The target is an ENTH domain-containing protein from a bony vertebrate (Euteleostomi), and the sequence used here may be just one domain of it. The binder is a 78-residue minibinder with three helices.

Target sequence: MSGQTLTDRIAAAQYQLTGSDMARAVCKATTHEVMAPKKKHLEYLVSATNTTNVNIPQMADTLFERATNASWVVVFKALVTTHHMCVHGNEAMTCLHSSDGTDDT

Starting design: MKKKLRMLKPLIKIFLKAAKKQMGKEFYEPLAKPWLKILEEMEEVLKMPGEAEEEIMELLDKIDKAIEISFEIMKKMQ

Predicted starting complex, target first:
Amino acid sequence: MSGQTLTDRIAAAQYQLTGSDMARAVCKATTHEVMAPKKKHLEYLVSATNTTNVNIPQMADTLFERATNASWVVVFKALVTTHHMCVHGNEAMTCLHSSDGTDDT
Amino acid sequence: MKKKLRMLKPLIKIFLKAAKKQMGKEFYEPLAKPWLKILEEMEEVLKMPGEAEEEIMELLDKIDKAIEISFEIMKKMQ
Repeated sequence: MSGQTLTDRIAAAQYQLTGSDMARAVCKATTHEVMAPKKKHLEYLVSATNTTNVNIPQMADTLFERATNASWVVVFKALVTTHHMCVHGNEAMTCLHSSDGTDDT
Repeated sequence: MKKKLRMLKPLIKIFLKAAKKQMGKEFYEPLAKPWLKILEEMEEVLKMPGEAEEEIMELLDKIDKAIEISFEIMKKMQ
């Protein structure tokens, strides 16, 4: 219950910053560094999928955009990040929760 | 659940294509082996009727293990 109240506050702030902060977390999780994505970035992204105001389709698009990078390290880390979201994230990673309106009536 | 596989499958293919092009053969072959098997299993699960929830959960676990193997190989490339 307290998590719901915190989520509402985070969602409001992130709605103002989603295009910048969420994309930054994806970029920081998918750097050229040969190491696992840092847990703080993965935890941020998982938490974001649990908020109702986060643009989940935009997050997925950003992950695929990172996967078009020429460096296999960046592509691999995008795969690792996506897998983490599939395992730990909300079912929002399914695109069924798109807010596009009549996308799949 | 199958949507998770449809999201992961192209990423795995893109990863292997980039790795094959950029890694030495001695590193790529052991790296690619678990991933290619995972791709085969993904194709089979996607053909199954229904959502195949248990099979997908098993694949997600196999992917987790393949990720660990991949990081171990990446460490050897240093």

The site is a largely hydrophobic, helical surface that includes the target's Phe64, Trp72, Phe76, Leu79 and His83, bordered by a loop running from Val34 to Pro37. All structures and outcomes here are computed predictions, and none comes from an experiment. Each candidate adds substitutions to the best design so far, the incumbent, and is compared with it.

What does I12Q/Q22V/F71I do to the starting design? The binder's Ile12 touches the target's Leu79, Gln22 hydrogen-bonds to the backbone of target Ala70 and Trp72, and Phe71 lies against target Met35, Ala36, Phe76 and Val80.

Result: The candidate ranks lower and is set aside. Gln12 still reaches Leu79, but Val22 cannot make side-chain hydrogen bonds and Ile71 keeps only Phe76. Either loss could be responsible.

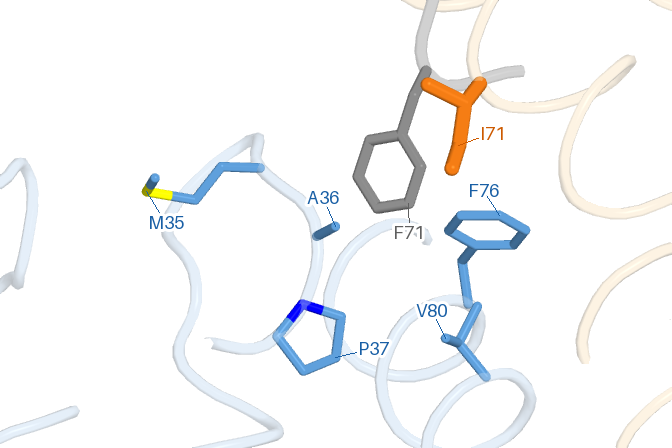
F71I beside target Met35, Ala36, Pro37, Phe76 and Val80, with the old side chain in gray, the new in orange and the target's residues in blue. The close-ups each come from a single predicted structure, whose polar contacts are dashed; the text counts only contacts that most of the models share.

How does F15G/I63L/K75R compare? On the binder, Phe15 covers the target's Trp72, Phe76 and Leu79, Ile63 meets target His83, and Lys75 has no lasting contact.

Result: The set is predicted to be harmless, and the incumbent stays. Gly15 only grazes target Val75, Leu63 keeps His83, and Arg75 remains free. The binder's Trp35 now reaches Phe76, perhaps making up for the missing ring.

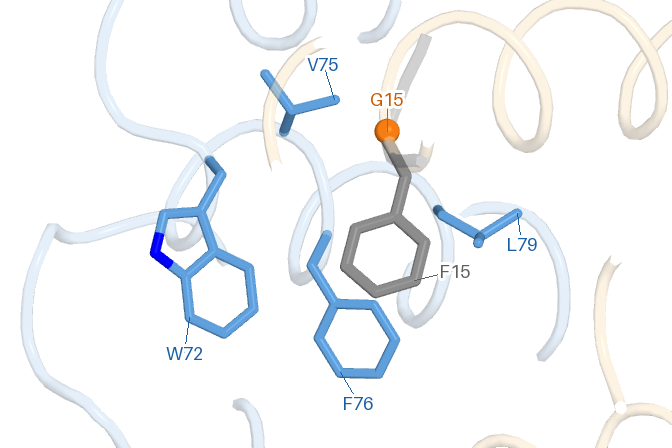
F15G with target Trp72, Val75, Phe76 and Leu79.

What comes of A18S/L31M? The binder's Ala18 rests on the target's Trp72, while Leu31 makes no regular contact.

Result: This pair is predicted to improve binding and becomes the incumbent. Ser18 stays on Trp72, and Met31 has no steady partner. Binder Ala19 and Met74 gain target Trp72 and Val73 respectively, suggesting a closer fit there, though neither substitution can be credited alone.

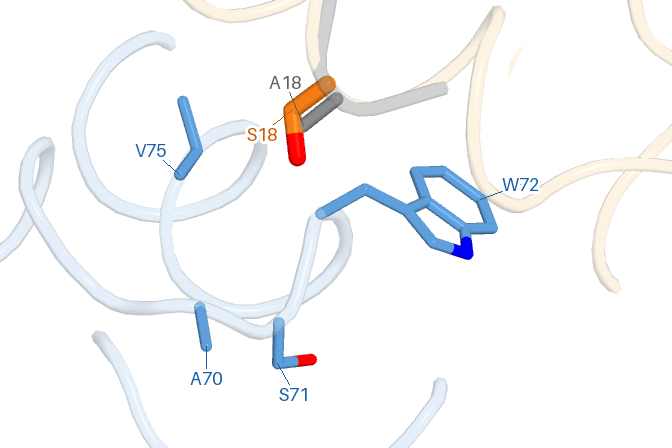
A18S near target Ala70, Ser71, Trp72 and Val75.

What happens with the aromatic set L8F/L11Y/L60Y/Q78F? The binder's Leu8 touches target Thr82, His83 and Cys86, and Leu11 touches target Phe64, Leu79 and Thr82. Binder Leu60 meets the target's His83 and Val87, and Gln78 its Val34.

Result: The ranking barely moves, so nothing is kept. Tyr11 adds a hydrogen bond to the backbone of Phe64, and Phe78 spreads onto target Trp72 and Val73. However, binder Met7, Pro10 and Ile14 lose contacts, so the extra bulk may simply trade one fit for another.

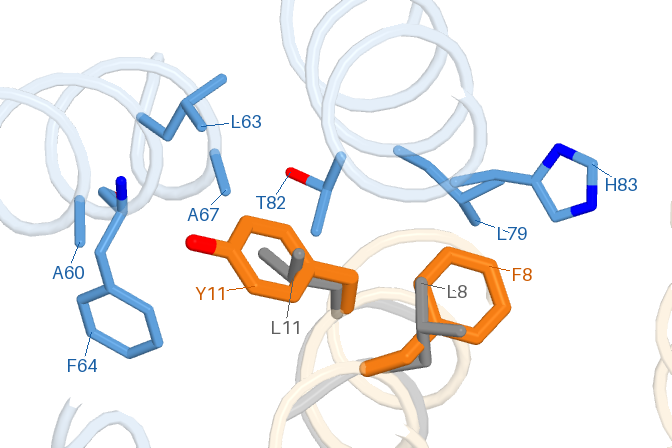
L11Y and L8F among target residues including Phe64, Leu79, Thr82 and His83.

How does K3R/S70A/F71A fare? The binder's Lys3 leans on the target's Thr94. Ser70 and Phe71 both touch target Phe76, with Phe71 also reaching the loop.

Result: Binding is predicted to be severely impaired, and the candidate is dropped. Arg3 leaves Thr94, Ala70 keeps Phe76, and Ala71 hardly reaches it. The likeliest cost is the hydrophobic surface left uncovered without the ring.

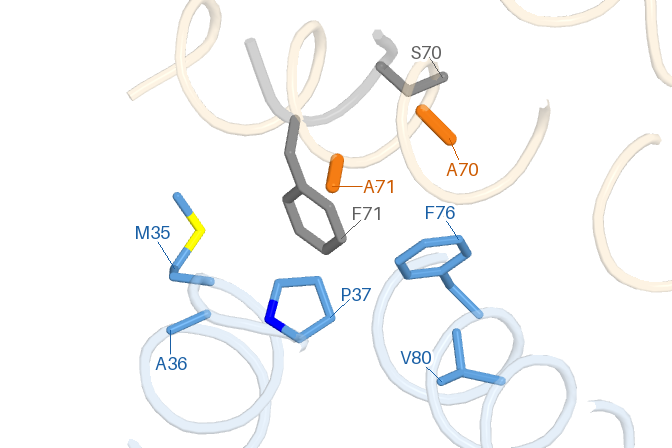
F71A and S70A facing target Met35, Ala36, Pro37, Phe76 and Val80.

And K3R/L8H/S18W/F71Y? Binder Lys3 sits on target Thr94, Leu8 by target His83 and Cys86, Ser18 on target Trp72, and Phe71 between the target's loop and Phe76.

Result: It ranks level with the incumbent, which stays. Arg3 holds Thr94, His8 hydrogen-bonds to His83, and Trp18 adds target Ala70. Tyr71 keeps only Ala36 and Phe76 of the target, yet its flat aromatic ring may preserve what isoleucine and alanine could not.

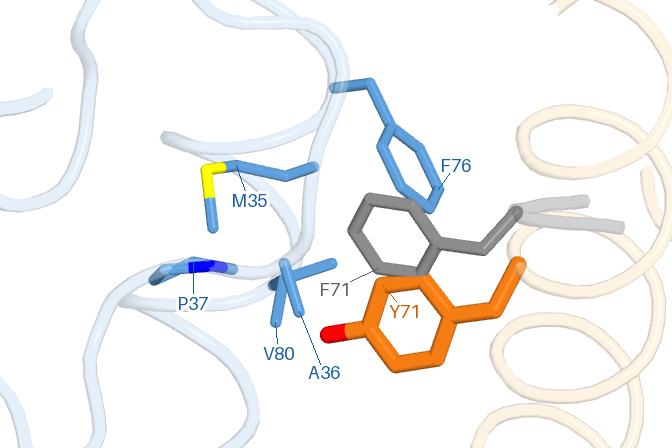
F71Y with target Met35, Ala36, Pro37, Phe76 and Val80.

What is the effect of K4R/L60R/Q78N? The binder's Lys4 hydrogen-bonds to the backbone of target Cys86 and forms a salt bridge with target Glu91. Leu60 meets the target's His83 and Val87, and Gln78 its Val34.

Result: The predicted effect is neutral, and the set is not adopted. Arg4 bonds to the target backbone at Cys86, Gly89 and Asn90 but gives up the salt bridge, plausibly an even exchange. Arg60 and Asn78 keep the same neighbours.

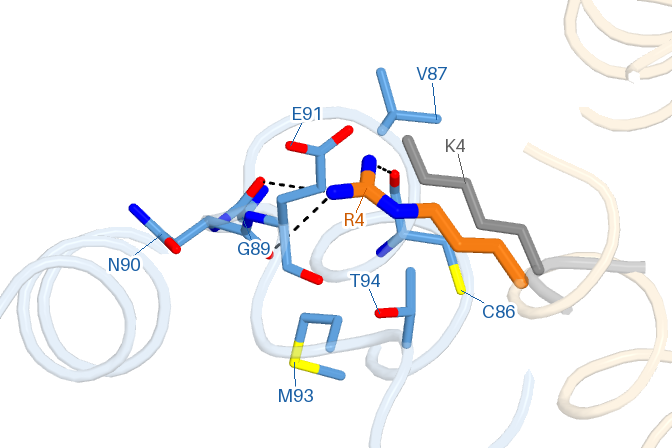
K4R beside target residues including Cys86, Gly89, Asn90 and Glu91.

Where does K3S/I14L/I56V/S70G land? The binder's Lys3, Ile14 and Ser70 touch the target's Thr94, Val75 and Phe76 respectively, and Ile56 has no steady partner.

Result: It ranks higher and takes over as incumbent. Ser3 hydrogen-bonds to the backbone of Thr94, Leu14 shifts to target Phe64 and Ala67, Gly70 only brushes Phe76, and Val56 stays off the interface. Binder Ser18 also gains a bond to the backbone of target Trp72. These short polar links may help, but their share cannot be separated.

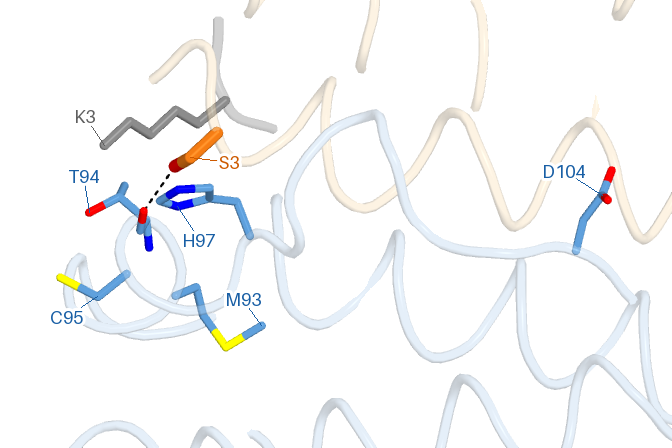
K3S with target Met93, Thr94, Cys95, His97 and Asp104.

Does M23V/E54A change anything? The binder's Met23 lies on the target's Trp72, and Glu54 makes no consistent contact.

Result: Both together are predicted to be harmless, leaving the incumbent in place. Val23 still touches Trp72 and Ala54 stays free, so a shorter hydrophobic side chain seems sufficient at 23.

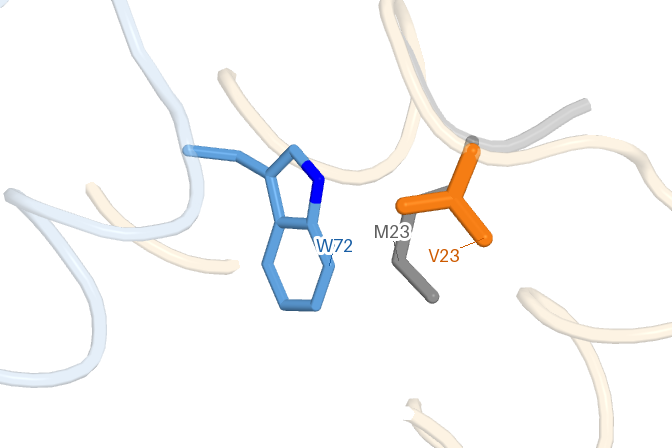
M23V next to target Trp72.

What about M7L/F27Y/I67G? The binder's Met7 touches target Thr82, Met93 and Leu96, Ile67 touches target Val80 and His83, and Phe27 has no regular partner.

Result: The combination is predicted to be helpful and is carried forward. Leu7 sits on target Phe64 and Thr82, Tyr27 stays off the target, and Gly67 just skims target Phe76. Binder Trp35 gains Phe76, and Phe71 gains target Lys77. Glycine usually destabilizes a helix, but losing bulk here may let the larger neighbours settle closer.

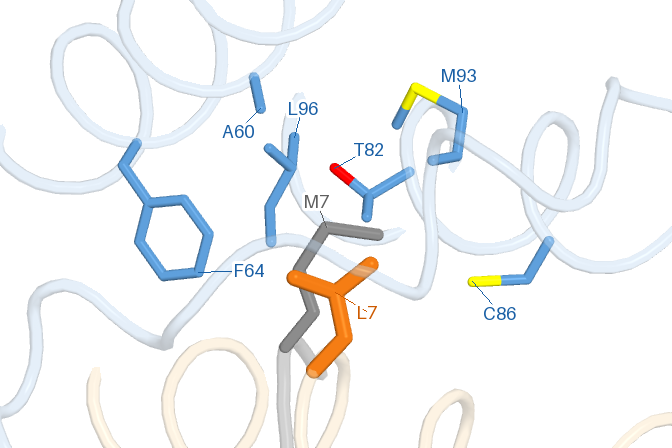
M7L among target residues including Phe64, Thr82, Met93 and Leu96.

How does the design respond to K4L/F71Q? Binder Lys4 bonds to the backbone of target Cys86, and Phe71 now spans the target's Met35, Ala36, Pro37, Phe76, Lys77 and Val80.

Result: The candidate ranks far lower and is discarded. Leu4 touches target Cys86, Met93 and Thr94 without the hydrogen bond, while Gln71 retains only Ala36 and Phe76. Tyrosine kept those same partners with no overall penalty, suggesting that a flexible amide is a poor stand-in for a ring.

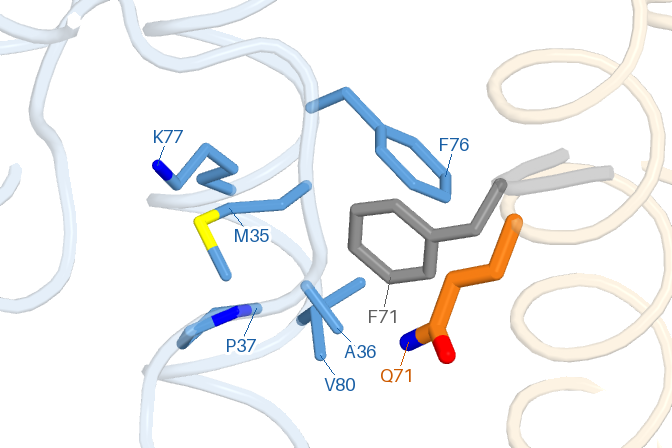
F71Q beside target Met35, Ala36, Pro37, Phe76, Lys77 and Val80.

What follows from L7K/P10A/Q22L/F71M? The binder's Leu7 and Pro10 both touch the target's Phe64, Gln22 bonds to the target backbone at Ala70 and Trp72, and Phe71 bridges the target's loop and Phe76.

Result: This set is predicted to be very harmful, and the incumbent stands. No reliable pose emerges, so there are no new contacts to read. A charge beside Phe64, the missing amide and the missing ring are all plausible causes.

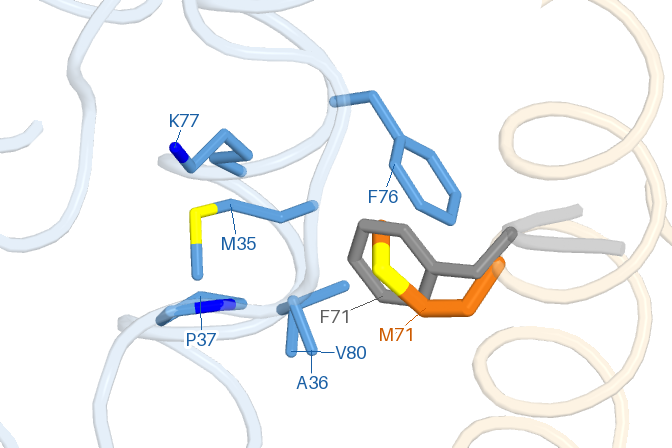
F71M with target Met35, Ala36, Pro37, Phe76, Lys77 and Val80.

What does A19D/Q22Y bring? Binder Ala19 only grazes the target's Trp72, while Gln22 rests on target Ser71 and Trp72 and bonds to the backbone there.

Result: Predicted binding is sharply impaired, so the pair is rejected. Asp19 remains marginal, Tyr22 has no stable contact, and binder Phe15 loses target Trp72 and Leu79. With Phe71 intact, this points to the glutamine's hydrogen bonds as an anchor, although the aspartate may contribute.

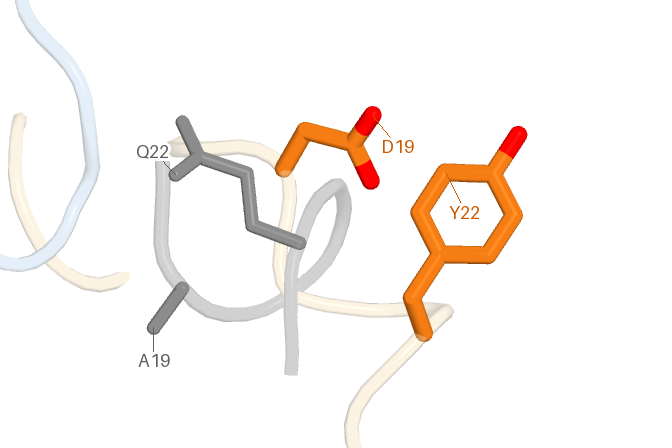
Q22Y and A19D, with the old binder laid onto the new pose and no target residue close enough to draw.

How does L8Y/L14F/F71G/Q78E rank? Binder Leu8 touches the target's Thr82, His83 and Cys86, Leu14 its Ala67, Gln78 its Val34, and Phe71 the patch around its Phe76.

Result: It ranks much lower and goes no further. Tyr8 hydrogen-bonds to His83, and Phe14 adds target Thr68 and Val75, but Gly71 and Glu78 scarcely reach the target. Gains along the first helix apparently cannot offset the vacancy at 71.

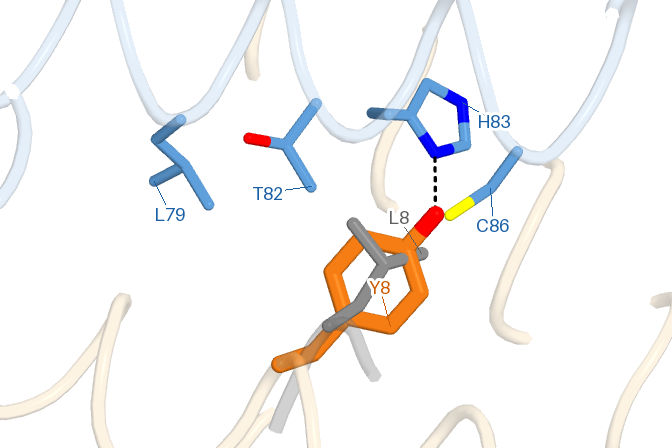
L8Y near target Leu79, Thr82, His83 and Cys86.

Does K37Q/D64Q make a difference? The binder's Lys37 has no steady contact, and Asp64 lies against the target's His83.

Result: The ranking is essentially unchanged, as is the incumbent. Gln37 stays free and Gln64 keeps His83, so that contact does not seem to need a negative charge.

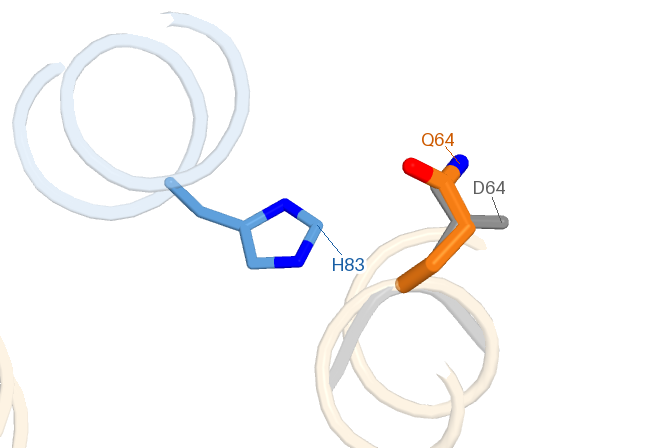
D64Q next to target His83.

What happens under K4M/F15S/A19E? Binder Lys4 bonds to the backbone of target Cys86, Phe15 covers target Trp72, Phe76 and Leu79, and Ala19 skims Trp72.

Result: The set is predicted to be harmless but is not retained. Met4 touches Cys86 and target Thr94 without the bond, Ser15 makes only faint contact, and Glu19 rests on Trp72. Binder Met31 reaches Phe76, perhaps compensating. This tolerance at 4 and 19 strengthens the case that positions 71 and 22 drove the earlier losses.

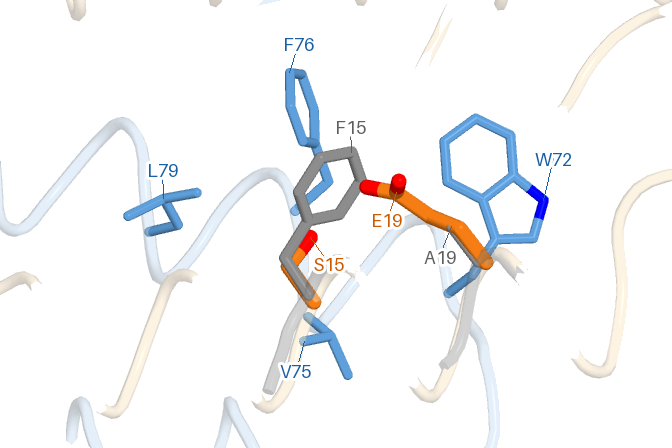
F15S and A19E with target Trp72, Val75, Phe76 and Leu79.

How about E54A/G67S? The binder's Glu54 has no regular partner, and Gly67 lightly brushes the target's Phe76.

Result: It ranks about even, and the incumbent remains. Ala54 stays free, while Ser67 grazes Phe76 and target Val80. Binder Phe71 loses target Lys77, but serine seems small enough to fit.

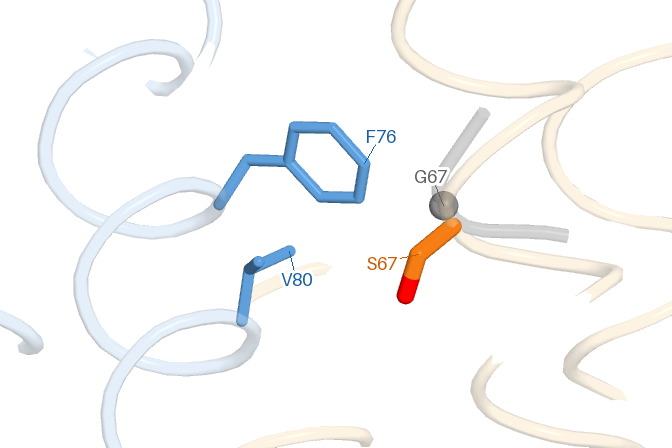
G67S beside target Phe76 and Val80.

What does F15L/M74S/Q78L do? Binder Phe15 lies across the target's Trp72, Phe76 and Leu79, Met74 across its Val34, Trp72, Val73 and Phe76, and Gln78 on its Val34.

Result: These substitutions are predicted to impair binding badly and are dropped. Leu15 keeps only Phe76, Ser74 only Trp72, and Leu78 stays on Val34. Binder Gln22 also loses its bond to target Ala70. Since glycine and serine were tolerated at 15, the main suspect is the loss of methionine's long hydrophobic reach.

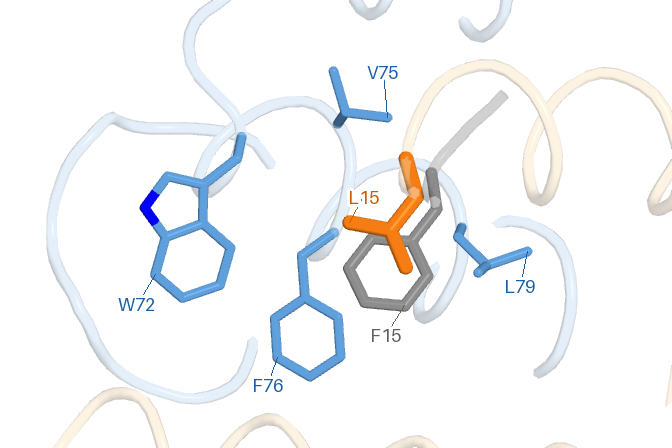
F15L with target Trp72, Val75, Phe76 and Leu79.

And what of S3G/S18A/G70S? The binder's Ser3 hydrogen-bonds to target Thr94, Ser18 bonds to the backbone of target Trp72, and Gly70 barely meets target Phe76.

Result: The candidate ranks lower, so the incumbent holds. Gly3 loses Thr94, Ala18 touches Trp72 without a bond, and Ser70 presses on Phe76. Binder Leu11, Met31 and Trp35 also lose contacts. The lost hydroxyls may matter, as may crowding at 70, though tryptophan was tolerated at 18 earlier.

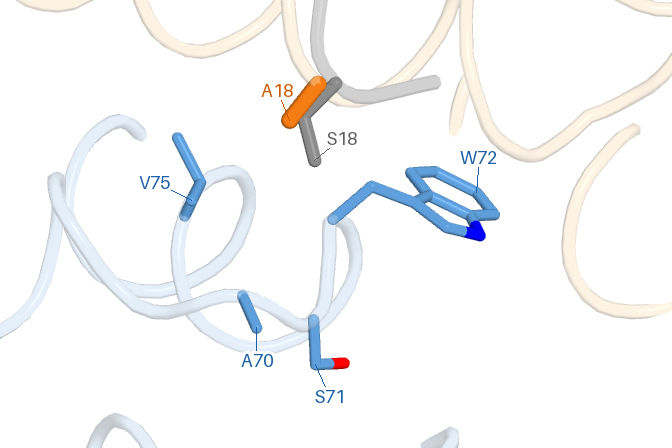
S18A near target Ala70, Ser71, Trp72 and Val75.

The best design overall carries K3S/M7L/I14L/A18S/F27Y/L31M/I56V/I67G/S70G. It ranks far higher than the start, and its interface is predicted with confidence.

Final design: MKSKLRLLKPLIKLFLKSAKKQMGKEYYEPMAKPWLKILEEMEEVLKMPGEAEEEVMELLDKIDKAGEIGFEIMKKMQ

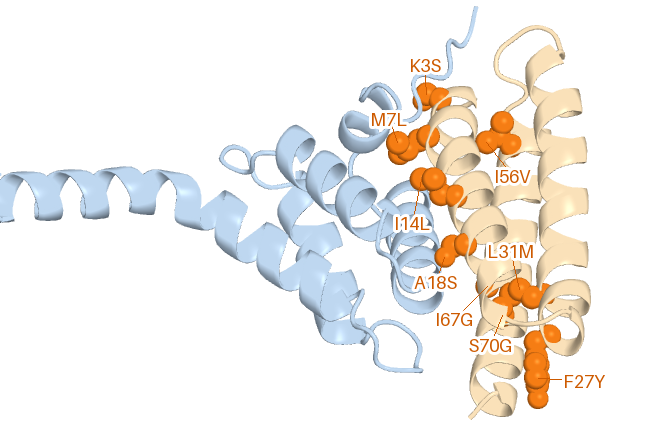
The final complex, with the target in pale blue, the binder in pale orange and the side chains that differ from the start as orange spheres.

The predictions favor, most consistently, an aromatic ring at binder position 71, between the target's Phe76 and its Met35 to Pro37 loop. Phenylalanine serves and tyrosine appears tolerated, while every candidate without a ring there ranks lower. They also favor Gln22, bonding to the target backbone at Ala70 and Trp72, and a long hydrophobic side chain like Met74 across the target's Val34, Trp72, Val73 and Phe76. All of these are inferences from substitutions made in groups.

In support, the preferred design places leucines 7, 11 and 14 along the target's surface around Phe64, Ala67 and Thr82. It has hydrogen-bonding serines at 3 and 18, and very small residues at 67 and 70 facing target Phe76. Binder positions 4, 8, 23, 60, 64 and 78 accept varied chemistry, and even the well-connected Phe15 can shrink in some combinations.

The changes to avoid, by these predictions, are removing the ring at 71, swapping the amide at 22 for a hydrophobic or aromatic group, and trading Met74 for a short polar residue. Adding bulk elsewhere just to touch more of the target brings no predicted gain in the candidates that try it.